# Single substitutions in a nanobody against ClpS

The target is the ATP-dependent Clp protease adapter protein ClpS from Cyanophyceae.

Target sequence: MGTSVIDKSSTSTVRKHAPRYKVLLHNDDFNPMEYVVQVLMQTIAGMTQPQAVNIMMETHNSGVGLVITCALEHAEFYAETLCNNGLTSTIEPDE

Starting nanobody, with residues numbered sequentially along each chain: EVQLVESGGGLVQAGGSLRLSCVASGITVETGFLAWYRQPPGNERDWVATIWLDATAYADSVKGRFTVSRDNAKNTLYLQMNSLEPEDTATYYCWDYSRDIWGQGTLVTVSS

The predicted pose of the binder on its target:
Amino acid sequence: MGTSVIDKSSTSTVRKHAPRYKVLLHNDDFNPMEYVVQVLMQTIAGMTQPQAVNIMMETHNSGVGLVITCALEHAEFYAETLCNNGLTSTIEPDE
Amino acid sequence: EVQLVESGGGLVQAGGSLRLSCVASGITVETGFLAWYRQPPGNERDWVATIWLDATAYADSVKGRFTVSRDNAKNTLYLQMNSLEPEDTATYYCWDYSRDIWGQGTLVTVSS
Repeated sequence: MGTSVIDKSSTSTVRKHAPRYKVLLHNDDFNPMEYVVQVLMQTIAGMTQPQAVNIMMETHNSGVGLVITCALEHAEFYAETLCNNGLTSTIEPDE
Repeated sequence: EVQLVESGGGLVQAGGSLRLSCVASGITVETGFLAWYRQPPGNERDWVATIWLDATAYADSVKGRFTVSRDNAKNTLYLQMNSLEPEDTATYYCWDYSRDIWGQGTLVTVSS
């Protein structure tokens, strides 16, 4: 049988994680802070109220906050859902 | 009339502790969305800590060292500051989000 399982001349074994993306929240003037906290908790699985308050305060004070880092498909879903709820959200690669 | 009055600032050695108070009138701290900010000499105000209902949140620079809390009976917000560093030197303000009202501030100086 062939030994194609091991190709000693091929590329090194890949141990890299799948590409990850940051989900960012951007400051806005329209939404009450309480609403922003509510939407974050409803959108991001496992997000606690203290975590949401922290993200919201960072966003308010710095102009942008990191919501979560995850795989592209999840990041796209989270950003889209946040935007559908009236928030401003984008994704970018986690380099 | 809404008013926030900070107190408890002073001179403290590095590694020391202080507790700041913010007495509120015209708003209720129990349900308020309240925060502590600080303004280092010659710099912008920086967020320190927030309390709202059962949630507390902290800036990375103070996590593990500072604790925000309140006493609903005294309608007072607190900031317990431990393991103080010279970089914590600032005027500390309490803030009410709903009315965008600030206290007059209390000065904290941390000497090495």

Every structure and every outcome below is computed; nothing here has been measured at the bench.

## 1. Y97K

The first candidate carries the substitution Y97K in CDR3 of the binder. In the parent sequence, the side chain of Tyr97 hydrogen-bonds to the backbone of the target's Met33 and rests against that same residue.

The result is a large predicted loss, so the parent sequence stays as it is. The model finds no reliable placement for Lys97. A likely reason is that lysine's flexible, charged chain cannot replace an aromatic ring against the greasy Met33.

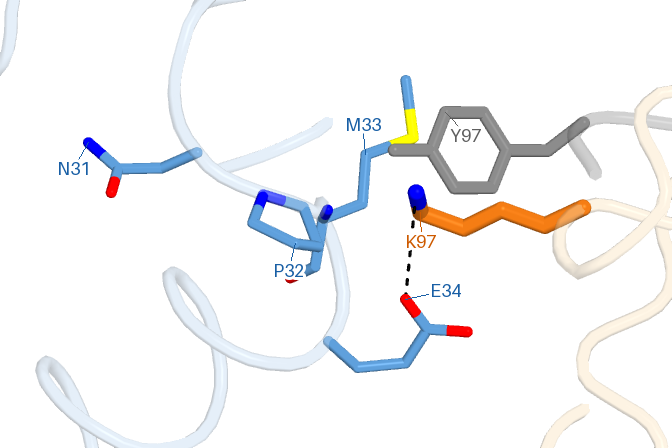
Close-up of Y97K, with the old side chain in gray, the new one in orange and the target's Asn31, Pro32, Met33 and Glu34 in blue. In every panel, a dashed line is a polar contact in that particular model; some don't hold up in repeat predictions, and the text doesn't count them.

## 2. F33N

The next candidate changes CDR1 with F33N. The binder's Phe33 lies against four target residues: Met33, Glu34, Met56 and Met57.

Compared with the parent sequence, this is a large predicted loss, and the substitution is dropped. No trustworthy pose emerges for Asn33. Asparagine is small and polar, so it probably gives up most of the hydrophobic surface that phenylalanine offers to the three methionines.

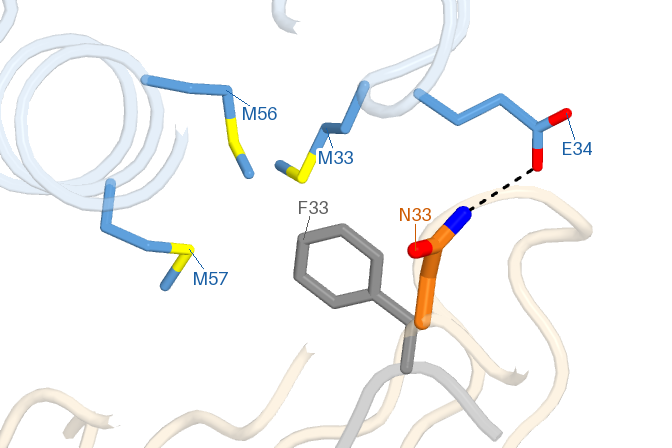
Close-up of F33N beside the target's Met33, Glu34, Met56 and Met57.

## 3. W52R

Here the substitution is W52R, in CDR2. Trp52 of the binder packs against the target's Glu34 and Val37, one acidic residue and one hydrophobic one.

The model predicts a large loss, and the parent sequence is unchanged. Arg52 has no dependable position at the interface. Its positive charge might have suited Glu34, but it lacks tryptophan's broad aromatic surface, which is probably what matters more here.

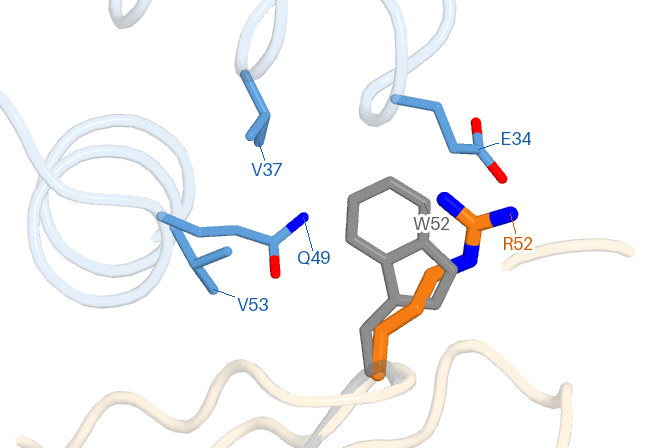
Close-up of W52R, with the variant laid onto the earlier design's pose, near the target's Glu34, Val37, Gln49 and Val53.

## 4. A55Y

This candidate carries A55Y, also in CDR2. Ala55 is a small residue that sits against Gln49 and Pro50 of the target.

A large predicted loss follows, so alanine is kept. The model cannot place Tyr55 with confidence. Alanine's methyl group already touches the target, so a side chain as big as tyrosine probably has too little room.

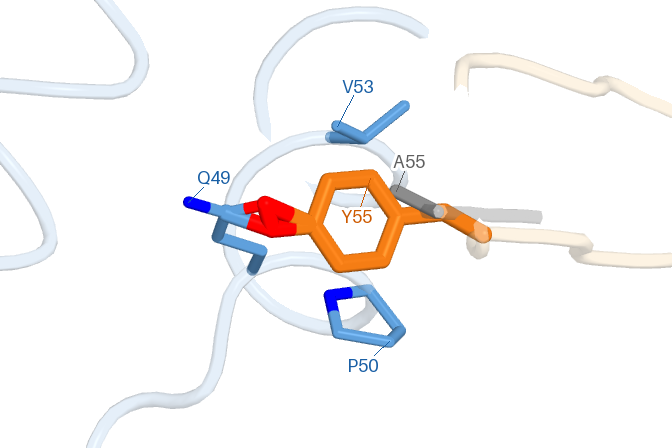
Close-up of A55Y beside the target's Gln49, Pro50 and Val53.

## 5. T56N

The substitution T56N falls one position further along CDR2. The binder's Thr56 only grazes the target's Pro50, so it starts with little direct role in the interface.

This candidate shows a predicted gain and becomes the new parent sequence, now with Asn56. Asn56 makes the same glancing contact with Pro50 as threonine did. The contacts therefore do not explain the improvement.

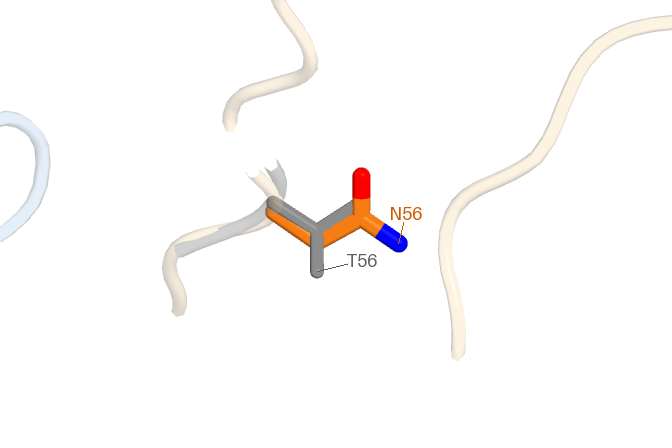
Close-up of T56N, where no target residue is close enough to be drawn.

## 6. Y97D

With Asn56 in place, this candidate returns to CDR3 with Y97D. Tyr97 still hydrogen-bonds through its side chain to the backbone of the target's Met33, and it packs against Met33 and Glu34.

The predicted loss is large, and Tyr97 remains. Asp97 gets no credible pose. Aspartate is short and has no ring to cover Met33; its negative charge would also sit poorly near the acidic Glu34.

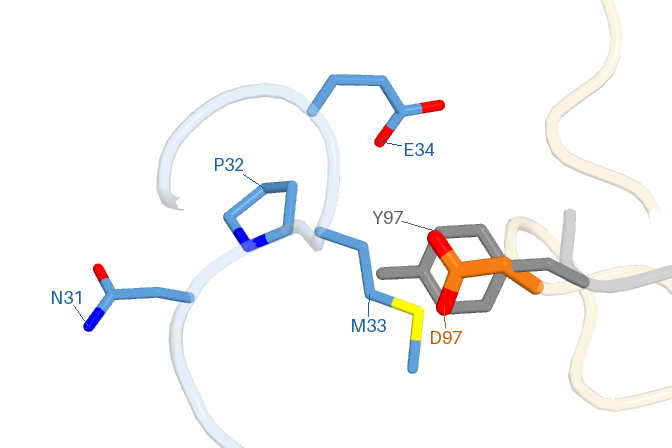
Close-up of Y97D beside the target's Asn31, Pro32, Met33 and Glu34.

## 7. S98H

This candidate tests the neighboring CDR3 residue with S98H. Ser98 of the binder has no lasting contact with the target in the parent sequence.

The outcome is a predicted gain, and His98 joins Asn56 in the parent sequence. In the model, His98 hydrogen-bonds to the target's Glu34 and packs against it. The longer, polar histidine probably helps by reaching an acidic residue that serine left alone.

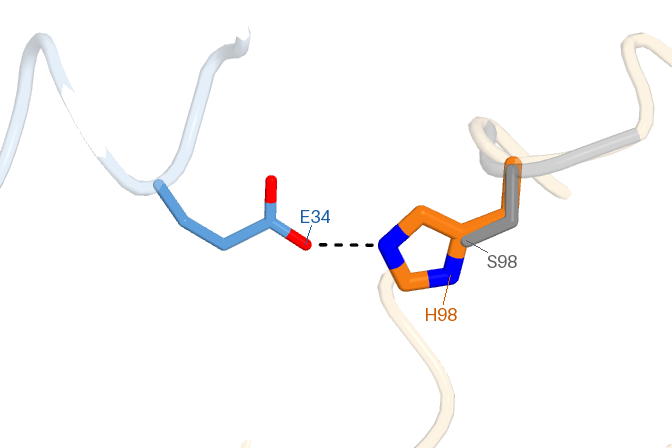
Close-up of S98H beside the target's Glu34.

## 8. F33E

The substitution F33E revisits CDR1. As before, the binder's Phe33 covers Met33, Glu34, Met56 and Met57 of the target.

Against the updated parent sequence, the model gives a large predicted loss, and Phe33 stays. It offers no convincing pose for Glu33. A negative charge is a poor match for a cluster of methionines, and the target's own Glu34 would be expected to repel it.

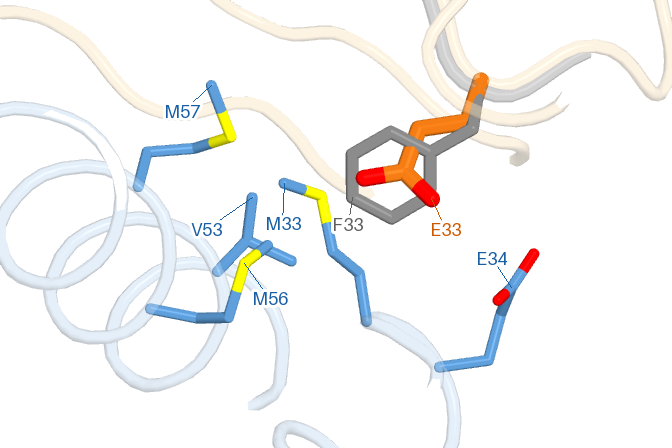
Close-up of F33E, with the variant laid onto the earlier design's pose, near the target's Met33, Glu34, Val53, Met56 and Met57.

## 9. Y97S

This candidate carries Y97S in CDR3. The residue replaced is again the tyrosine whose side chain hydrogen-bonds to the backbone of the target's Met33 while packing on it.

There is a predicted loss, though not one of the large ones, and the parent sequence keeps Tyr97. Ser97 merely brushes Met33, while the binder's Phe33 gains packing on the target's Val37. Serine is probably too small to fill tyrosine's place, and the new contact elsewhere does not make up for it.

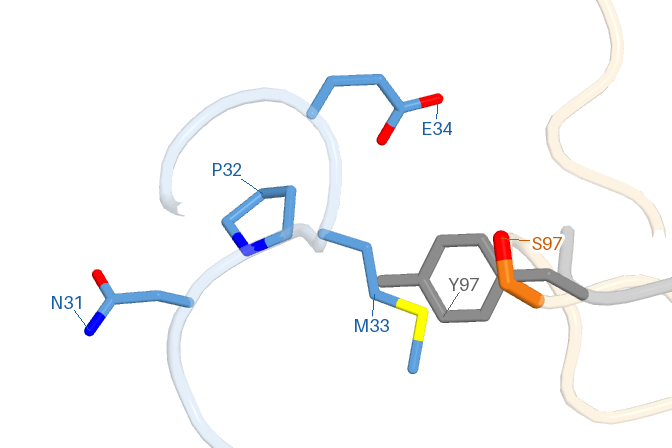
Close-up of Y97S beside the target's Asn31, Pro32, Met33 and Glu34.

## 10. A55I

The CDR2 substitution here is A55I. In the current parent sequence, the binder's Ala55 packs on Gln49, Pro50 and Val53 of the target.

The model returns a large predicted loss, so the substitution is not kept. Yet Ile55 packs on the same three target residues, and the contact pattern alone does not account for the drop. Isoleucine's extra bulk in a tight spot is a possible cause.

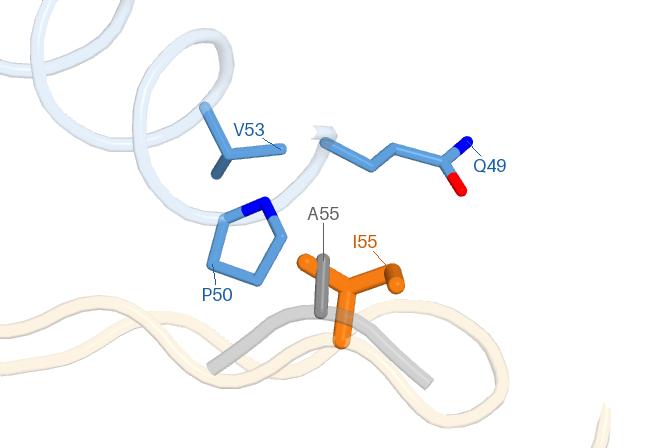
Close-up of A55I beside the target's Gln49, Pro50 and Val53.

## 11. F33W

This candidate exchanges one aromatic residue for another in CDR1: F33W. Phe33 packs on the target's Met33, Glu34, Met56 and Met57.

A predicted gain results, and the parent sequence now holds Trp33, Asn56 and His98. Trp33 keeps all four of phenylalanine's contacts and adds Val37 and Val53, although the binder's Trp95 gives up its packing on Met33. The larger aromatic surface probably covers more of this hydrophobic patch.

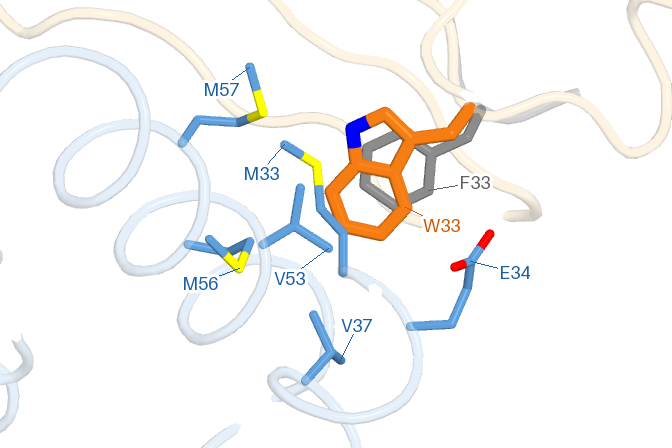
Close-up of F33W beside the target's Met33, Glu34, Val37, Val53, Met56 and Met57.

## 12. Y58N

The substitution Y58N lies near the end of CDR2. Tyr58 of the binder meets the target through its backbone, which hydrogen-bonds to Asn54.

No predicted change appears, and the parent sequence keeps its tyrosine. Asn58 makes the same backbone hydrogen bond to Asn54. Because the side chain is not what holds this contact, swapping it probably matters little.

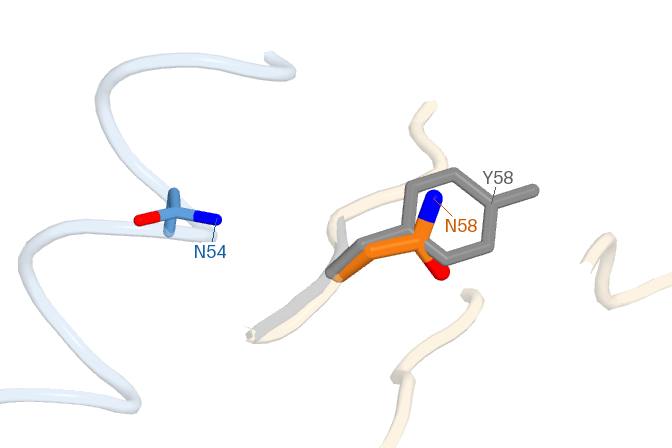
Close-up of Y58N beside the target's Asn54.

## 13. N56W

This candidate places a large aromatic residue in CDR2 with N56W. The binder's Asn56 has only a marginal contact with the target's Pro50.

The outcome is a predicted loss, and Asn56 remains. Trp56 comes no closer to Pro50 in any meaningful way, while the binder's Trp47 loses its packing on the target's Glu58. A bulky hydrophobic side chain probably brings little benefit where it finds no surface to cover.

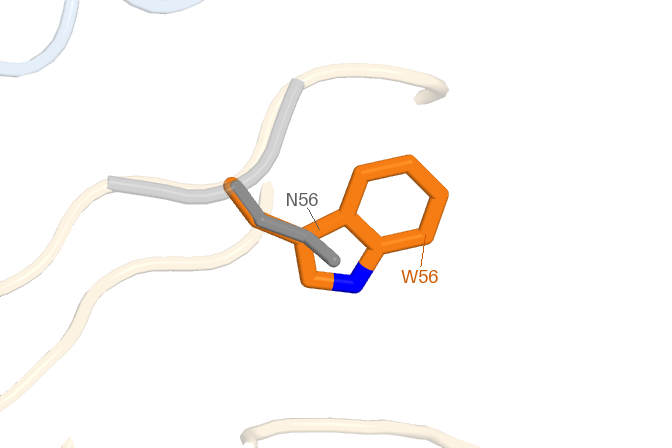
Close-up of N56W, where no target residue is close enough to be drawn.

## 14. Y97H

In CDR3, this candidate carries Y97H. Tyr97 supplies both a side-chain hydrogen bond to the backbone of the target's Met33 and packing against that residue.

The predicted loss is large, and the parent sequence stands. His97 still packs on Met33 but no longer makes the hydrogen bond. Elsewhere, the binder's Trp95 regains Met33 and Trp47 loses Glu58. The missing hydrogen bond may contribute, but the contacts do not explain why histidine fares worse than the smaller serine.

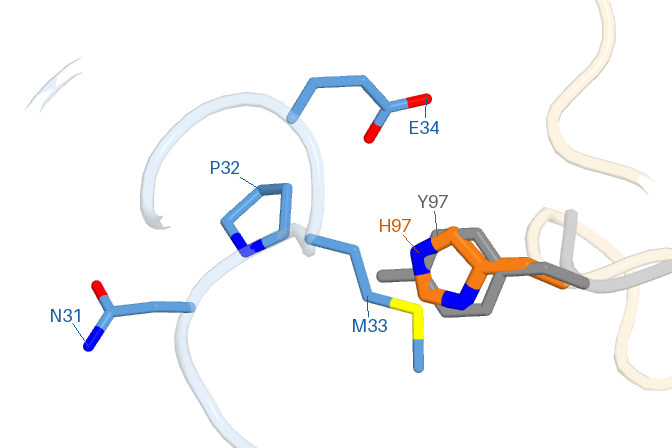
Close-up of Y97H beside the target's Asn31, Pro32, Met33 and Glu34.

## 15. T50I

The substitution T50I sits at the start of CDR2. The binder's Thr50 packs on Val53 and Met57 of the target.

This brings a large predicted loss, so Thr50 is retained. Ile50 keeps Met57 but loses Val53. Around it, the binder's Trp33 gains a hydrogen bond to the target's Glu34 but loses Met57, and Trp47 loses Glu58. Isoleucine is larger than threonine and may disturb the tryptophans nearby.

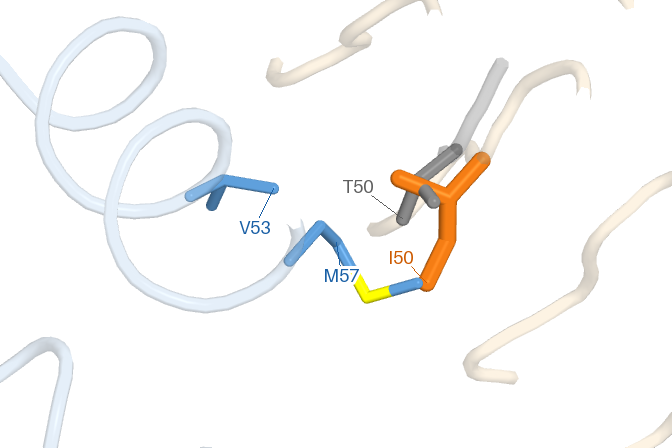
Close-up of T50I beside the target's Val53 and Met57.

## 16. H98R

This candidate carries H98R in CDR3. His98 of the binder hydrogen-bonds to the target's Glu34.

The model sees no predicted change, and histidine stays in the parent sequence. Arg98 forms a salt bridge with Glu34, while the binder's Asp60 now lies close to the target's Glu58, a pairing of like charges. That repulsion may offset whatever the salt bridge adds.

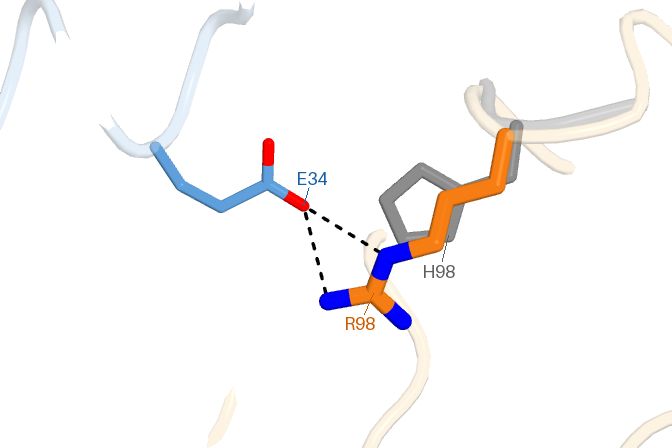
Close-up of H98R beside the target's Glu34.

## 17. L53Y

Here the CDR2 substitution is L53Y. The binder's Leu53 lies at the margin of the interface, just reaching the target's Gln49.

The prediction is essentially level with the parent sequence, which is left unaltered. Tyr53 has no lasting contact with the target. Since leucine contributed so little contact to begin with, there was probably little to lose.

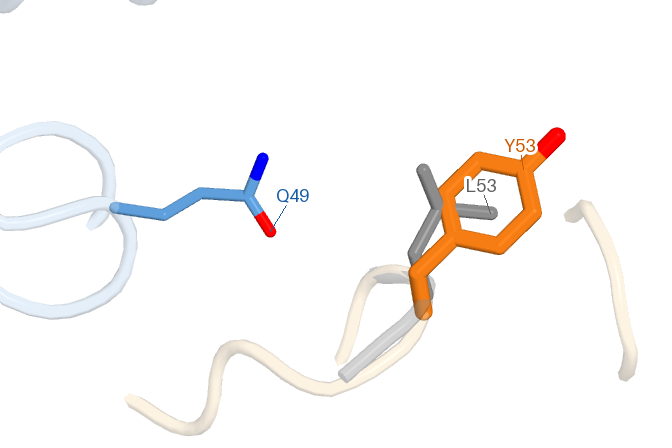
Close-up of L53Y beside the target's Gln49.

## 18. A55G

This candidate removes a single methyl group from CDR2 with A55G. The binder's Ala55 uses that small side chain to pack on Gln49 and Pro50 of the target.

A large predicted loss follows, and alanine is kept. The model has no firm placement for Gly55. Glycine lacks the methyl group and makes the backbone more flexible, either of which could weaken the fit.

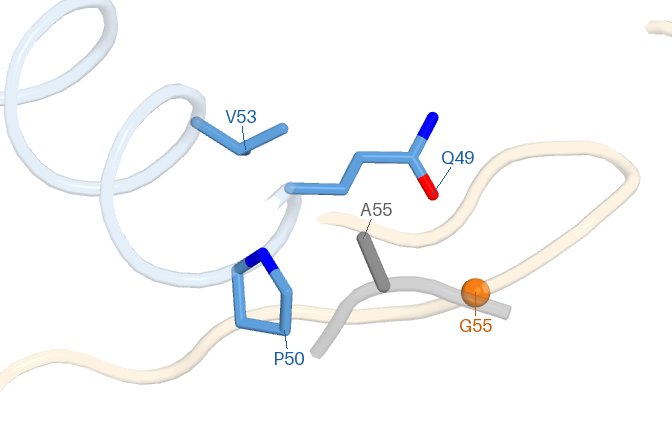
Close-up of A55G beside the target's Gln49, Pro50 and Val53.

## 19. A55S

The substitution A55S puts a small polar residue at the same CDR2 position. Ala55 of the binder packs on the target's Gln49 and Pro50.

There is no predicted change, and the parent sequence keeps Ala55. Ser55 preserves both packing contacts and adds a hydrogen bond to Gln49, while the binder's Trp52 gains packing on Val53. Serine is probably accepted because it is nearly as small as alanine, though its added contacts bring no visible benefit.

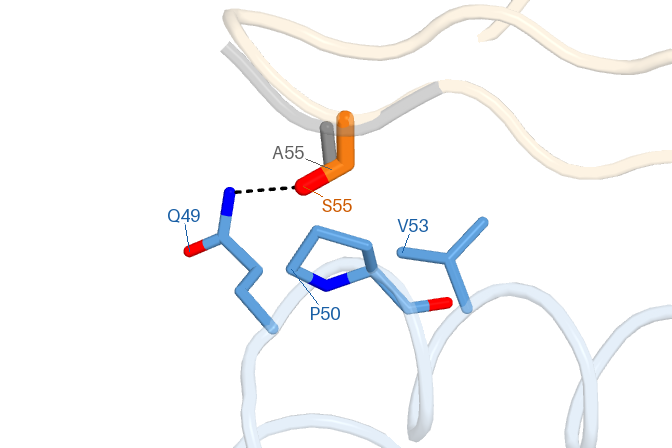
Close-up of A55S beside the target's Gln49, Pro50 and Val53.

## The resulting sequence

The best design overall is the parent sequence as it now stands, with F33W, T56N and S98H. Together these three substitutions give a large predicted gain over the starting nanobody, and the model is confident of the interface.

Best design: EVQLVESGGGLVQAGGSLRLSCVASGITVETGWLAWYRQPPGNERDWVATIWLDANAYADSVKGRFTVSRDNAKNTLYLQMNSLEPEDTATYYCWDYHRDIWGQGTLVTVSS

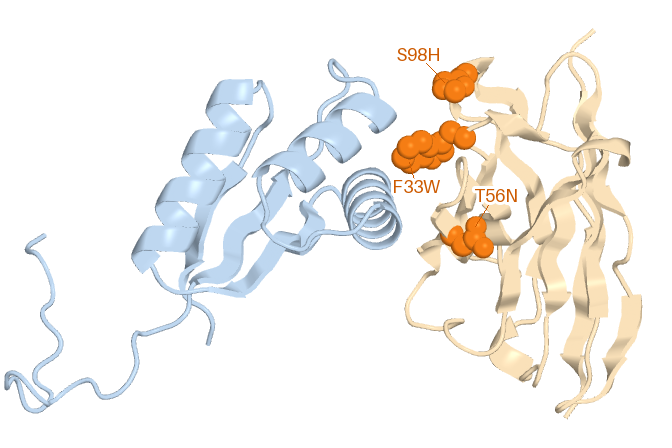
The whole complex, with the target in pale blue, the binder in pale orange and the side chains that differ from the start shown as orange spheres.

## What this target wants from a binder

The predictions favor a broad aromatic surface from CDR1 and CDR2 over the target's hydrophobic patch. At binder position 33, tryptophan does better than phenylalanine, covering Met33, Val37, Val53, Met56 and Met57 along with Glu34, while asparagine and glutamate bring large predicted losses. Trp52 appears to play a similar part against Glu34 and Val37, though arginine is the only replacement tested there.

Position 97 favors tyrosine, which both packs on the target's Met33 and hydrogen-bonds to its backbone. Lysine, aspartate, serine and histidine all score worse in the model. Histidine shows that keeping the packing alone is not enough.

Next to it, position 98 favors a side chain that can reach the acidic Glu34. Histidine improves on serine, and arginine does about as well as histidine.

Close to Gln49 and Pro50, position 55 calls for a small residue, but not the smallest. Alanine and serine are predicted to be equivalent, whereas glycine, isoleucine and tyrosine all bring large losses. Threonine also looks well suited to position 50, where isoleucine, the one alternative tried, is strongly disfavored.

The edge of the interface is harder to read. Position 56 favors asparagine over both threonine and tryptophan, for reasons the contacts do not show. Positions 53 and 58 each tolerate the one change tested, and at 58 the backbone makes the contact with Asn54. Trp47, Tyr37 and Ala57 also touch the target but were never varied, so their importance is inferred from the modelled contacts alone.

In short, the predictions advise against small polar or charged residues in place of the aromatics at 33, 52 and 97, against bulk at 50 and 55, and against a large hydrophobic residue at 56, where it finds nothing to cover.